Designing a nanobody against a limonene-1,2-epoxide hydrolase domain

The target is a limonene-1,2-epoxide hydrolase domain-containing protein from Mycobacteriaceae.

Target sequence: MKPIEGIDGIRAIFRAFLDAFSYAKLDVVTLAAEPGLVLAERIDYFTMNDGRKVELPVTGVFVVKNGEITRFTDYFDLADFERQSGFKL

Starting nanobody, numbered sequentially along the chain: QVQLQESGGGLVQAGESLRLSCAASGGKFKIAVSGWFRQAPGKEREFVASINWNGIPGYAMDFVKGRFTISRDNSKNTLYLQMNSLKPEDTAVYYCAALPLYKDGTVAEFSLYWGQGTQVTVSS

Predicted structure:
Amino acid sequence: MKPIEGIDGIRAIFRAFLDAFSYAKLDVVTLAAEPGLVLAERIDYFTMNDGRKVELPVTGVFVVKNGEITRFTDYFDLADFERQSGFKL
Amino acid sequence: QVQLQESGGGLVQAGESLRLSCAASGGKFKIAVSGWFRQAPGKEREFVASINWNGIPGYAMDFVKGRFTISRDNSKNTLYLQMNSLKPEDTAVYYCAALPLYKDGTVAEFSLYWGQGTQVTVSS
Repeated sequence: MKPIEGIDGIRAIFRAFLDAFSYAKLDVVTLAAEPGLVLAERIDYFTMNDGRKVELPVTGVFVVKNGEITRFTDYFDLADFERQSGFKL
Repeated sequence: QVQLQESGGGLVQAGESLRLSCAASGGKFKIAVSGWFRQAPGKEREFVASINWNGIPGYAMDFVKGRFTISRDNSKNTLYLQMNSLKPEDTAVYYCAALPLYKDGTVAEFSLYWGQGTQVTVSS
């Protein structure tokens, strides 16, 4: 795990992920934090490239050490995503 | 869990080509996004290029644009980096990174994983 590059790597990976969608927005519903740990319940809004709208509840876990994210995990309902997006993951 | 293993590094002369591979293994998953990073001695690790699940390249940094091509083979869970017209400035340890999607029933999980790196050395 490397300082600062973890954040830059996550940003680059997310930018690649967002290029698969034509639009993205998120609303934070619940945020809980303590030193080294952030949990974020949110609703992500995005439009698939074919025009389908997706509204997806997501819960993320972020572990931070020495100012860098050392672990990042998102959880979401797979069936809900597949139904709304038309994708099969 | 997911294991990423790079290969294909080595010593080459300036102007030559190398193809790096990154094989992903370790259970049931689909890779949603993956990419290459590099770290030269004494420098911070830097992003090189990424590719999403549908095989369309995402972003590539300007310093490698036109020389490096990222691709993936989903049947082999393998990410590639074709590096052409190599320069001494490309000397670095190259790392692959992946964001695998785990699914078990109705729940999906994304987590970020890194490979251990492969050395590329370009002599003038």

All structures and binding effects here are predicted, not measured, and may be mistaken.

What does V107K, in the binder's CDR3, do? Predicted affinity is about level with that of the reference, the best design so far and for now the starting one. Neither design can be placed reliably on the target, so no contacts explain the result. V107 stays.

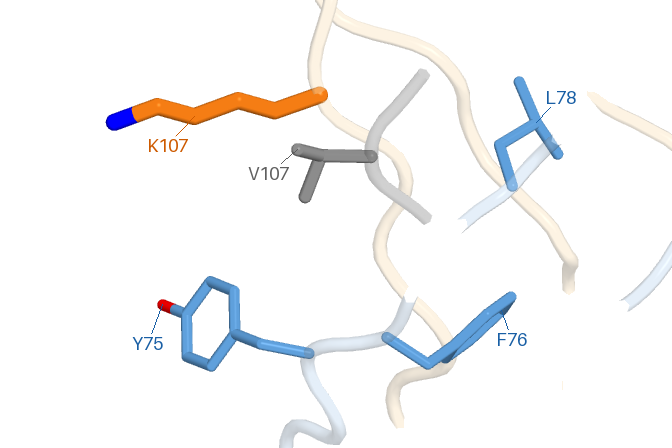
V107K near target Y75, F76 and L78, with the old side chain gray, the new one orange and target residues blue. In every panel, a dashed line is a polar contact in that particular model; the description keeps to bonds found in a majority of the models.

How does K30R/W53F/A108G/E109I, spread over all three CDRs, fare? It is disfavored by the calculation and dropped. The binding mode remains uncertain, and no single replacement can be blamed.

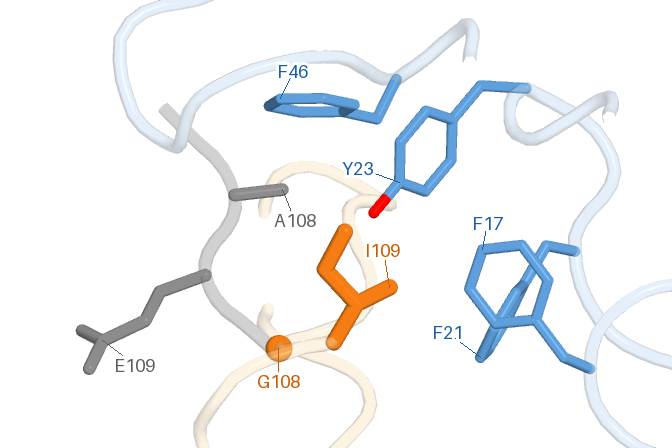
E109I and A108G with target F17, F21, Y23 and F46, the old binder laid onto the new pose.

What about V107N, a small polar side chain in CDR3? The calculation is indifferent. As with lysine, no dependable placement emerges, and the reference stands.

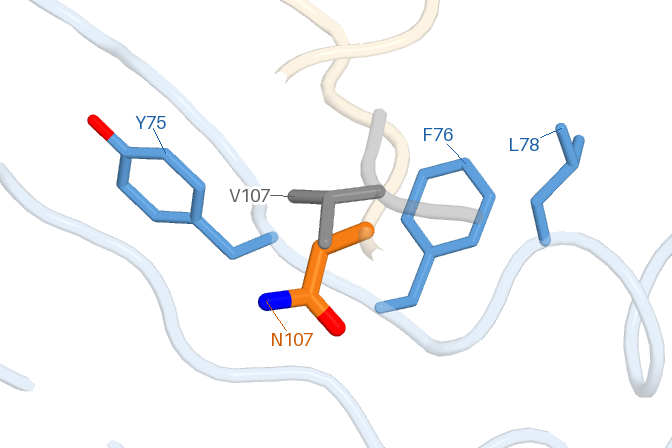
V107N with target Y75, F76 and L78.

What happens with two tyrosines in CDR2, W53Y/G58Y? Predicted affinity is essentially unchanged. Tyrosine offers both a ring and a hydrogen-bonding hydroxyl, but the complex is still too uncertain to assign either a partner. Neither replacement is kept.

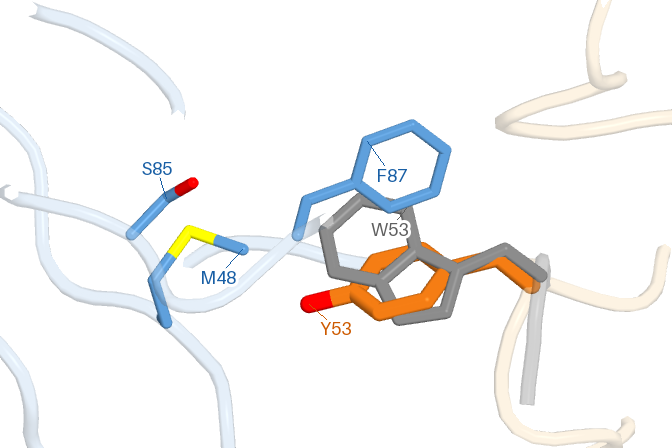
W53Y with target M48, S85 and F87, the old binder laid onto the new pose.

How does F110K, in CDR3, compare? Predicted affinity is lower. A hydrophobic ring gives way to a positive charge, but with neither design reliably docked, the cause cannot be traced. F110 stays.

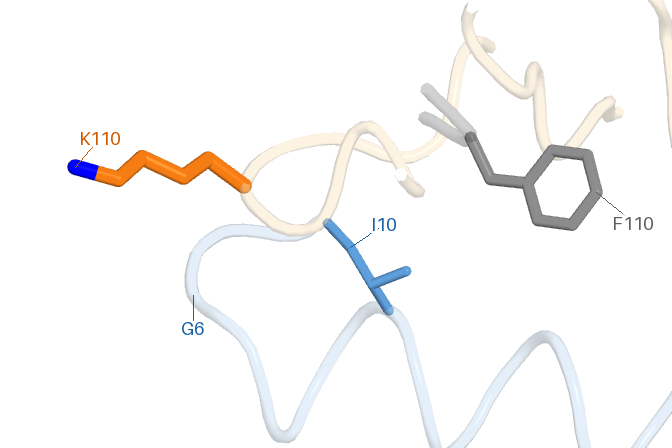
F110K with target G6 and I10, the old binder laid onto the new pose.

What does G58R do in CDR2? The calculation favors it, and the binder now takes up a well-defined position. Where glycine had no side chain, arginine lies against R15 and A16 of a target helix and forms a salt bridge with target D19. That added reach may help locate the binder. This mutant becomes the reference.

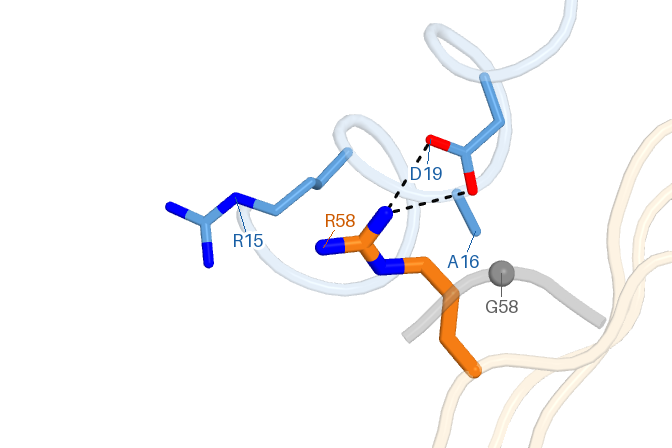
G58R with target R15, A16 and D19.

How is the CDR3 mutant T106D/F110H/S111E/L112R received? Predicted affinity is far lower, and the defined pose is lost. In the reference, binder residues 106, 110 and 112 form backbone hydrogen bonds with target L78, D74 and F72, respectively, running alongside a target strand. Binder F110 also rests on target F17, D74 and F76, S111 hydrogen-bonds to target T73, and L112 meets target I10 and F72. So much added charge and polarity probably suits this largely hydrophobic surface poorly. The set is discarded.

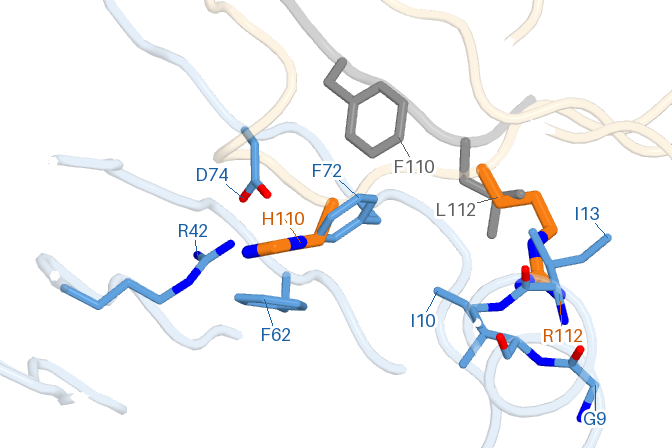
F110H and L112R with target I10, I13, F72 and D74, the mutant laid onto the earlier pose.

What follows from V33S in CDR1? It is disfavored by the calculation. Valine sits against target I13, A16 and F17. Serine keeps F17 and hydrogen-bonds to the backbone of target I13, while other contacts shift, with binder L112 losing its side-chain contact with target F72. The hydrogen bond apparently does not repay the lost hydrophobic cover, so V33 stays.

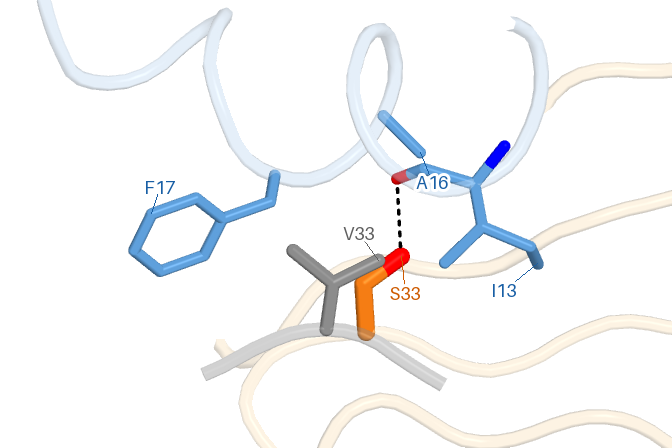
V33S with target I13, A16 and F17.

What if two CDR3 leucines become aromatic, in L99F/L112Y? Predicted affinity is lower, and the placement becomes unreliable. Both leucines touch target F72, with L99 also reaching target I13 and L112 target I10. Two rings may crowd that shared space, though their effects cannot be separated. The reference holds.

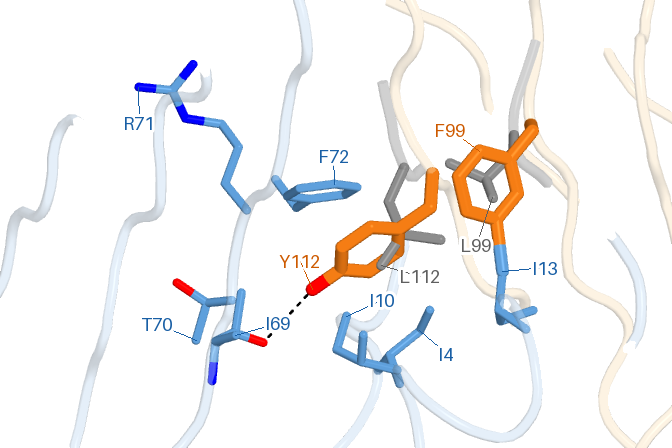
L112Y and L99F with target I10, I13, I69 and F72.

How does R58I/E109I, in CDR2 and CDR3, fare? Predicted affinity is higher. I58 gives up the salt bridge and only grazes target A16 and D19, so that bridge is not essential here. I109 keeps glutamate's contact with target Y75 but not T73, and a hydrophobic side chain may suit the tyrosine ring better. Binder S111 also gains a hydrogen bond to the backbone of target F72. Neither replacement can be credited alone, and both enter the reference.

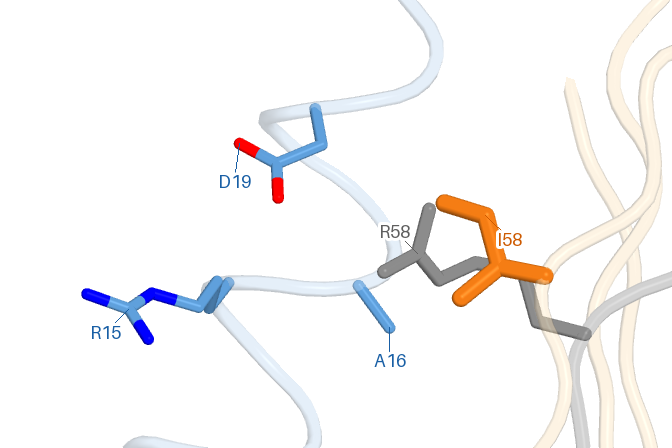
R58I with target R15, A16 and D19.

What comes of V33S/A97L/G105D/A108F, in CDR1 and CDR3? The calculation strongly disfavors it, and no credible pose remains. In the reference, V33 touches target F17, A97 has no consistent partner, and G105 brushes target L78. Binder A108 nestles against target F76 and L78, with a backbone hydrogen bond to F76. V33S was already unfavorable alone, but the larger side chains could also contribute. None is kept.

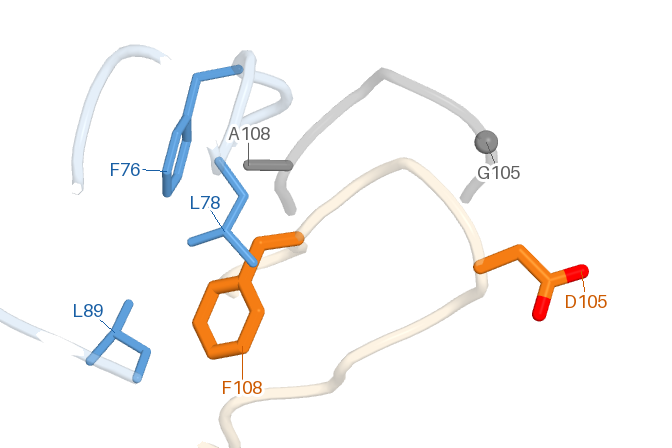
A108F and G105D with target F76, L78 and L89.

What does a positive charge in CDR3, L99K, bring? It is favored by the calculation. Leucine touches target F72, whereas lysine lies along both F17 and F72 and forms a salt bridge with target D74. Lysine probably fits because its hydrocarbon stem covers the rings while its tip reaches the acid. Among other shifts, binder L112 and W114 gain contacts with target I69. K99 joins the reference.

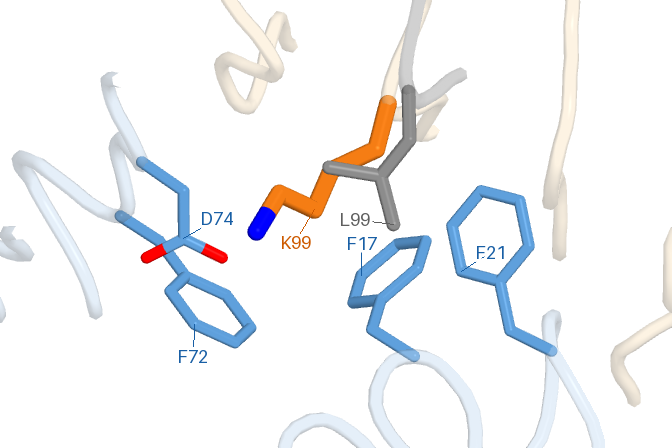
L99K with target F17, F21, F72 and D74.

What does A108F do by itself in CDR3? Predicted affinity is far lower, and the binder no longer docks convincingly. Alanine's methyl group sits against target F76 and L78, right beside the backbone hydrogen bond to F76. A phenyl ring likely cannot fit without parting the two chains. This replacement could have been enough to undo the earlier mutant containing it, and it is rejected.

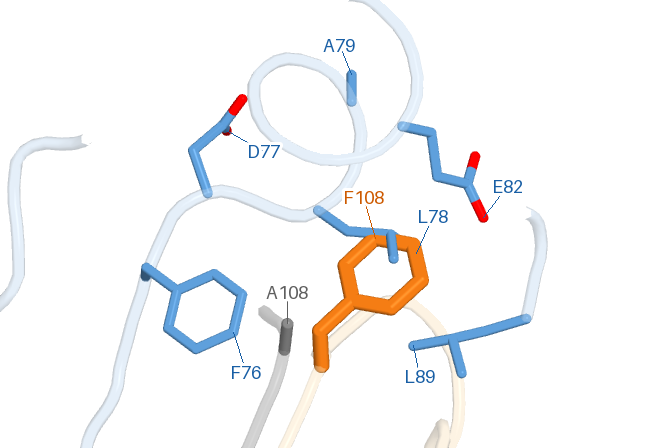
A108F with target F76, D77, L78 and L89, the mutant laid onto the earlier pose.

How does F110V, a smaller hydrophobic residue in CDR3, compare? Predicted affinity stays about the same. Valine loses phenylalanine's contact with target F21 but keeps target F76 and the backbone hydrogen bond to target D74. A ring seems unnecessary here, though with no gain the reference keeps F110.

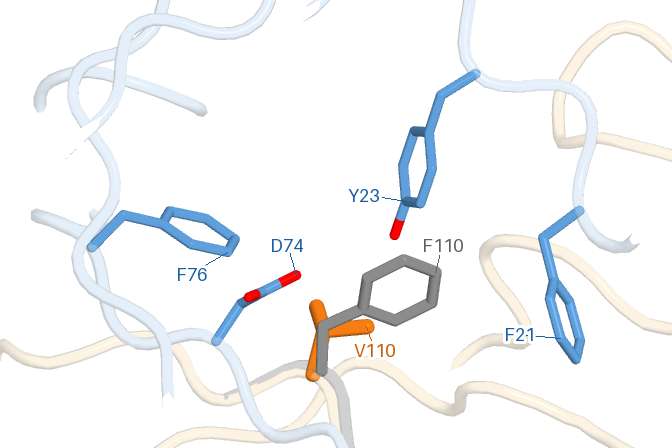
F110V with target F21, Y23, D74 and F76.

What happens with A32L/W53F/A108G/F110M, across all three CDRs? Predicted affinity is higher. In CDR1, A32 only skims target A20, whereas leucine reaches target F21 and F87. In CDR2, W53 touches target F87, while phenylalanine settles against target F21, F46 and M48, and neighboring N52 gains a hydrogen bond to the backbone of target A20. In CDR3, G108 gives up alanine's side-chain contacts but keeps the backbone bond, and M110 preserves the contacts of F110.

Fuller hydrophobic cover around target F21 is a plausible reason, although no replacement is isolated. W53F and A108G also appeared in an early disfavored mutant, so their value may depend on their surroundings. All four pass into the reference.

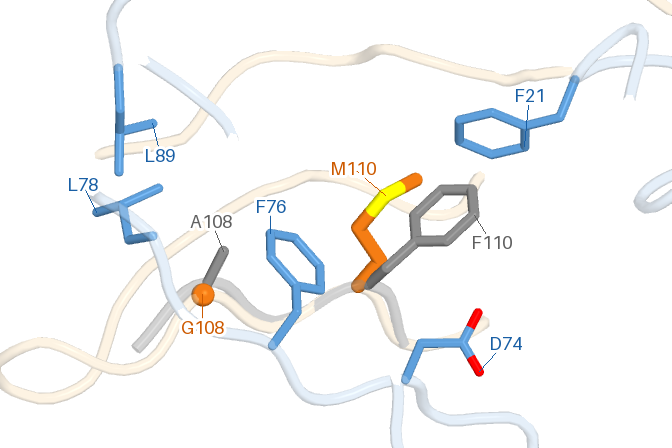
F110M and A108G with target F21, D74, F76, L78 and L89.

How does K99L/L112F, in CDR3, fare? The calculation disfavors it. L99 touches target I13, F17 and F72 but cannot form the salt bridge to target D74. F112 retains target F72 and its backbone bond, while trading target F17 and I69 for I10 and I13. Losing the bridge is a likely cost, given the earlier L99K result, but the ring may share the blame. The reference is unchanged.

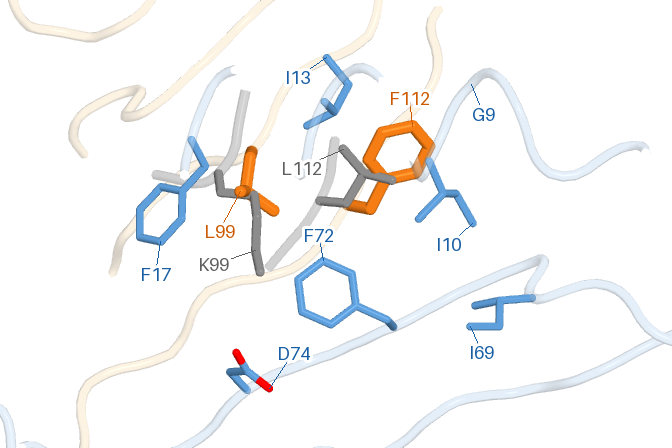
L112F and K99L with target I10, I13, F17, I69, F72 and D74.

What about L112Q, polar but similar in size, in CDR3? Predicted affinity is far lower, and the pose becomes uncertain. Leucine sits among target F17, I69 and F72 and shares a backbone hydrogen bond with F72. An amide would probably be buried there without good partners. L112 stays.

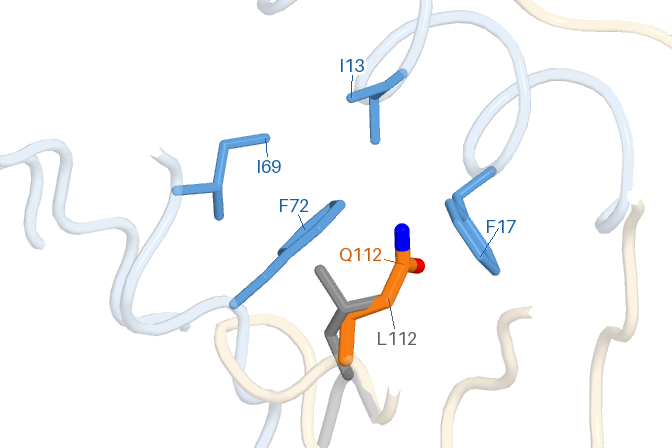
L112Q with target I13, F17, I69 and F72, the mutant laid onto the earlier pose.

What does L101F/I109W do in CDR3? It is strongly disfavored by the calculation, although the binder stays docked. L101 touches target F76, F81, F87 and L89, while phenylalanine loses F81 and F87 and picks up L78. W109 adds target T73 to isoleucine's contact with Y75. Binder K30 and N52 also lose their hydrogen bonds to the target backbone at K88 and A20. The extra bulk may unseat the loops, but either replacement could be responsible, and both are dropped.

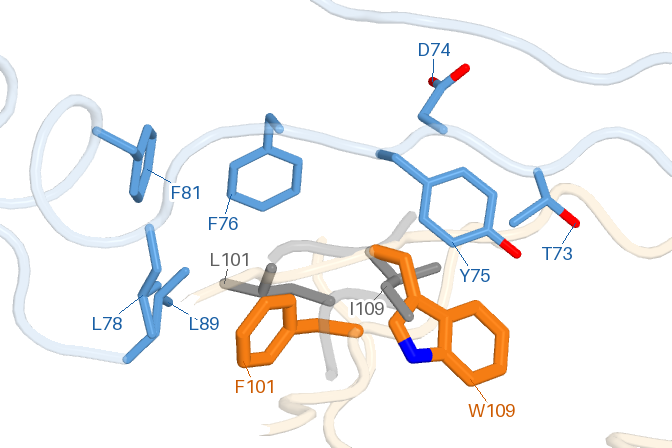
L101F and I109W with target T73, Y75, F76, L78, F81 and L89.

The best design overall carries A32L/W53F/G58I/L99K/A108G/E109I/F110M. Its predicted affinity is far higher than the starting design's, and its interface is modelled with confidence.

Final sequence: QVQLQESGGGLVQAGESLRLSCAASGGKFKILVSGWFRQAPGKEREFVASINFNGIPIYAMDFVKGRFTISRDNSKNTLYLQMNSLKPEDTAVYYCAAKPLYKDGTVGIMSLYWGQGTQVTVSS

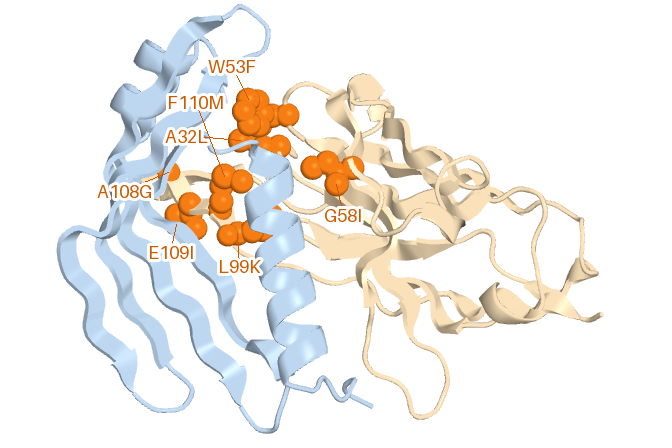
The final complex, with the target pale blue, the binder pale orange and side chains that differ from the start as orange spheres.

Against this target, the predictions favor a CDR3 that pairs its backbone with target F72, D74, F76 and L78 through binder residues 112, 110, 108 and 106. Along that stretch they favor leucine at 112, a hydrophobic residue at 110 (phenylalanine, valine or methionine), and alanine or glycine at 108. Isoleucine at 109, against target Y75, is supported only in combination. Lysine is preferred to leucine at 99, where it can both cover target F17 and F72 and pair with target D74.

Around that core, the favored design covers the target's hydrophobic residues. Binder V33 and framework F37 meet target F17, binder L32 and F53 meet target F21, and binder L101 sits among target F76, F81, F87 and L89. Position 58 accepts isoleucine without a salt bridge to target D19. The predictions argue most directly against phenylalanine at 108, glutamine at 112 and serine at 33. With less certainty, since these came in combination, they also discourage aromatic rings at 99, 101, 109 and 112 and clustered charges along the paired stretch of CDR3.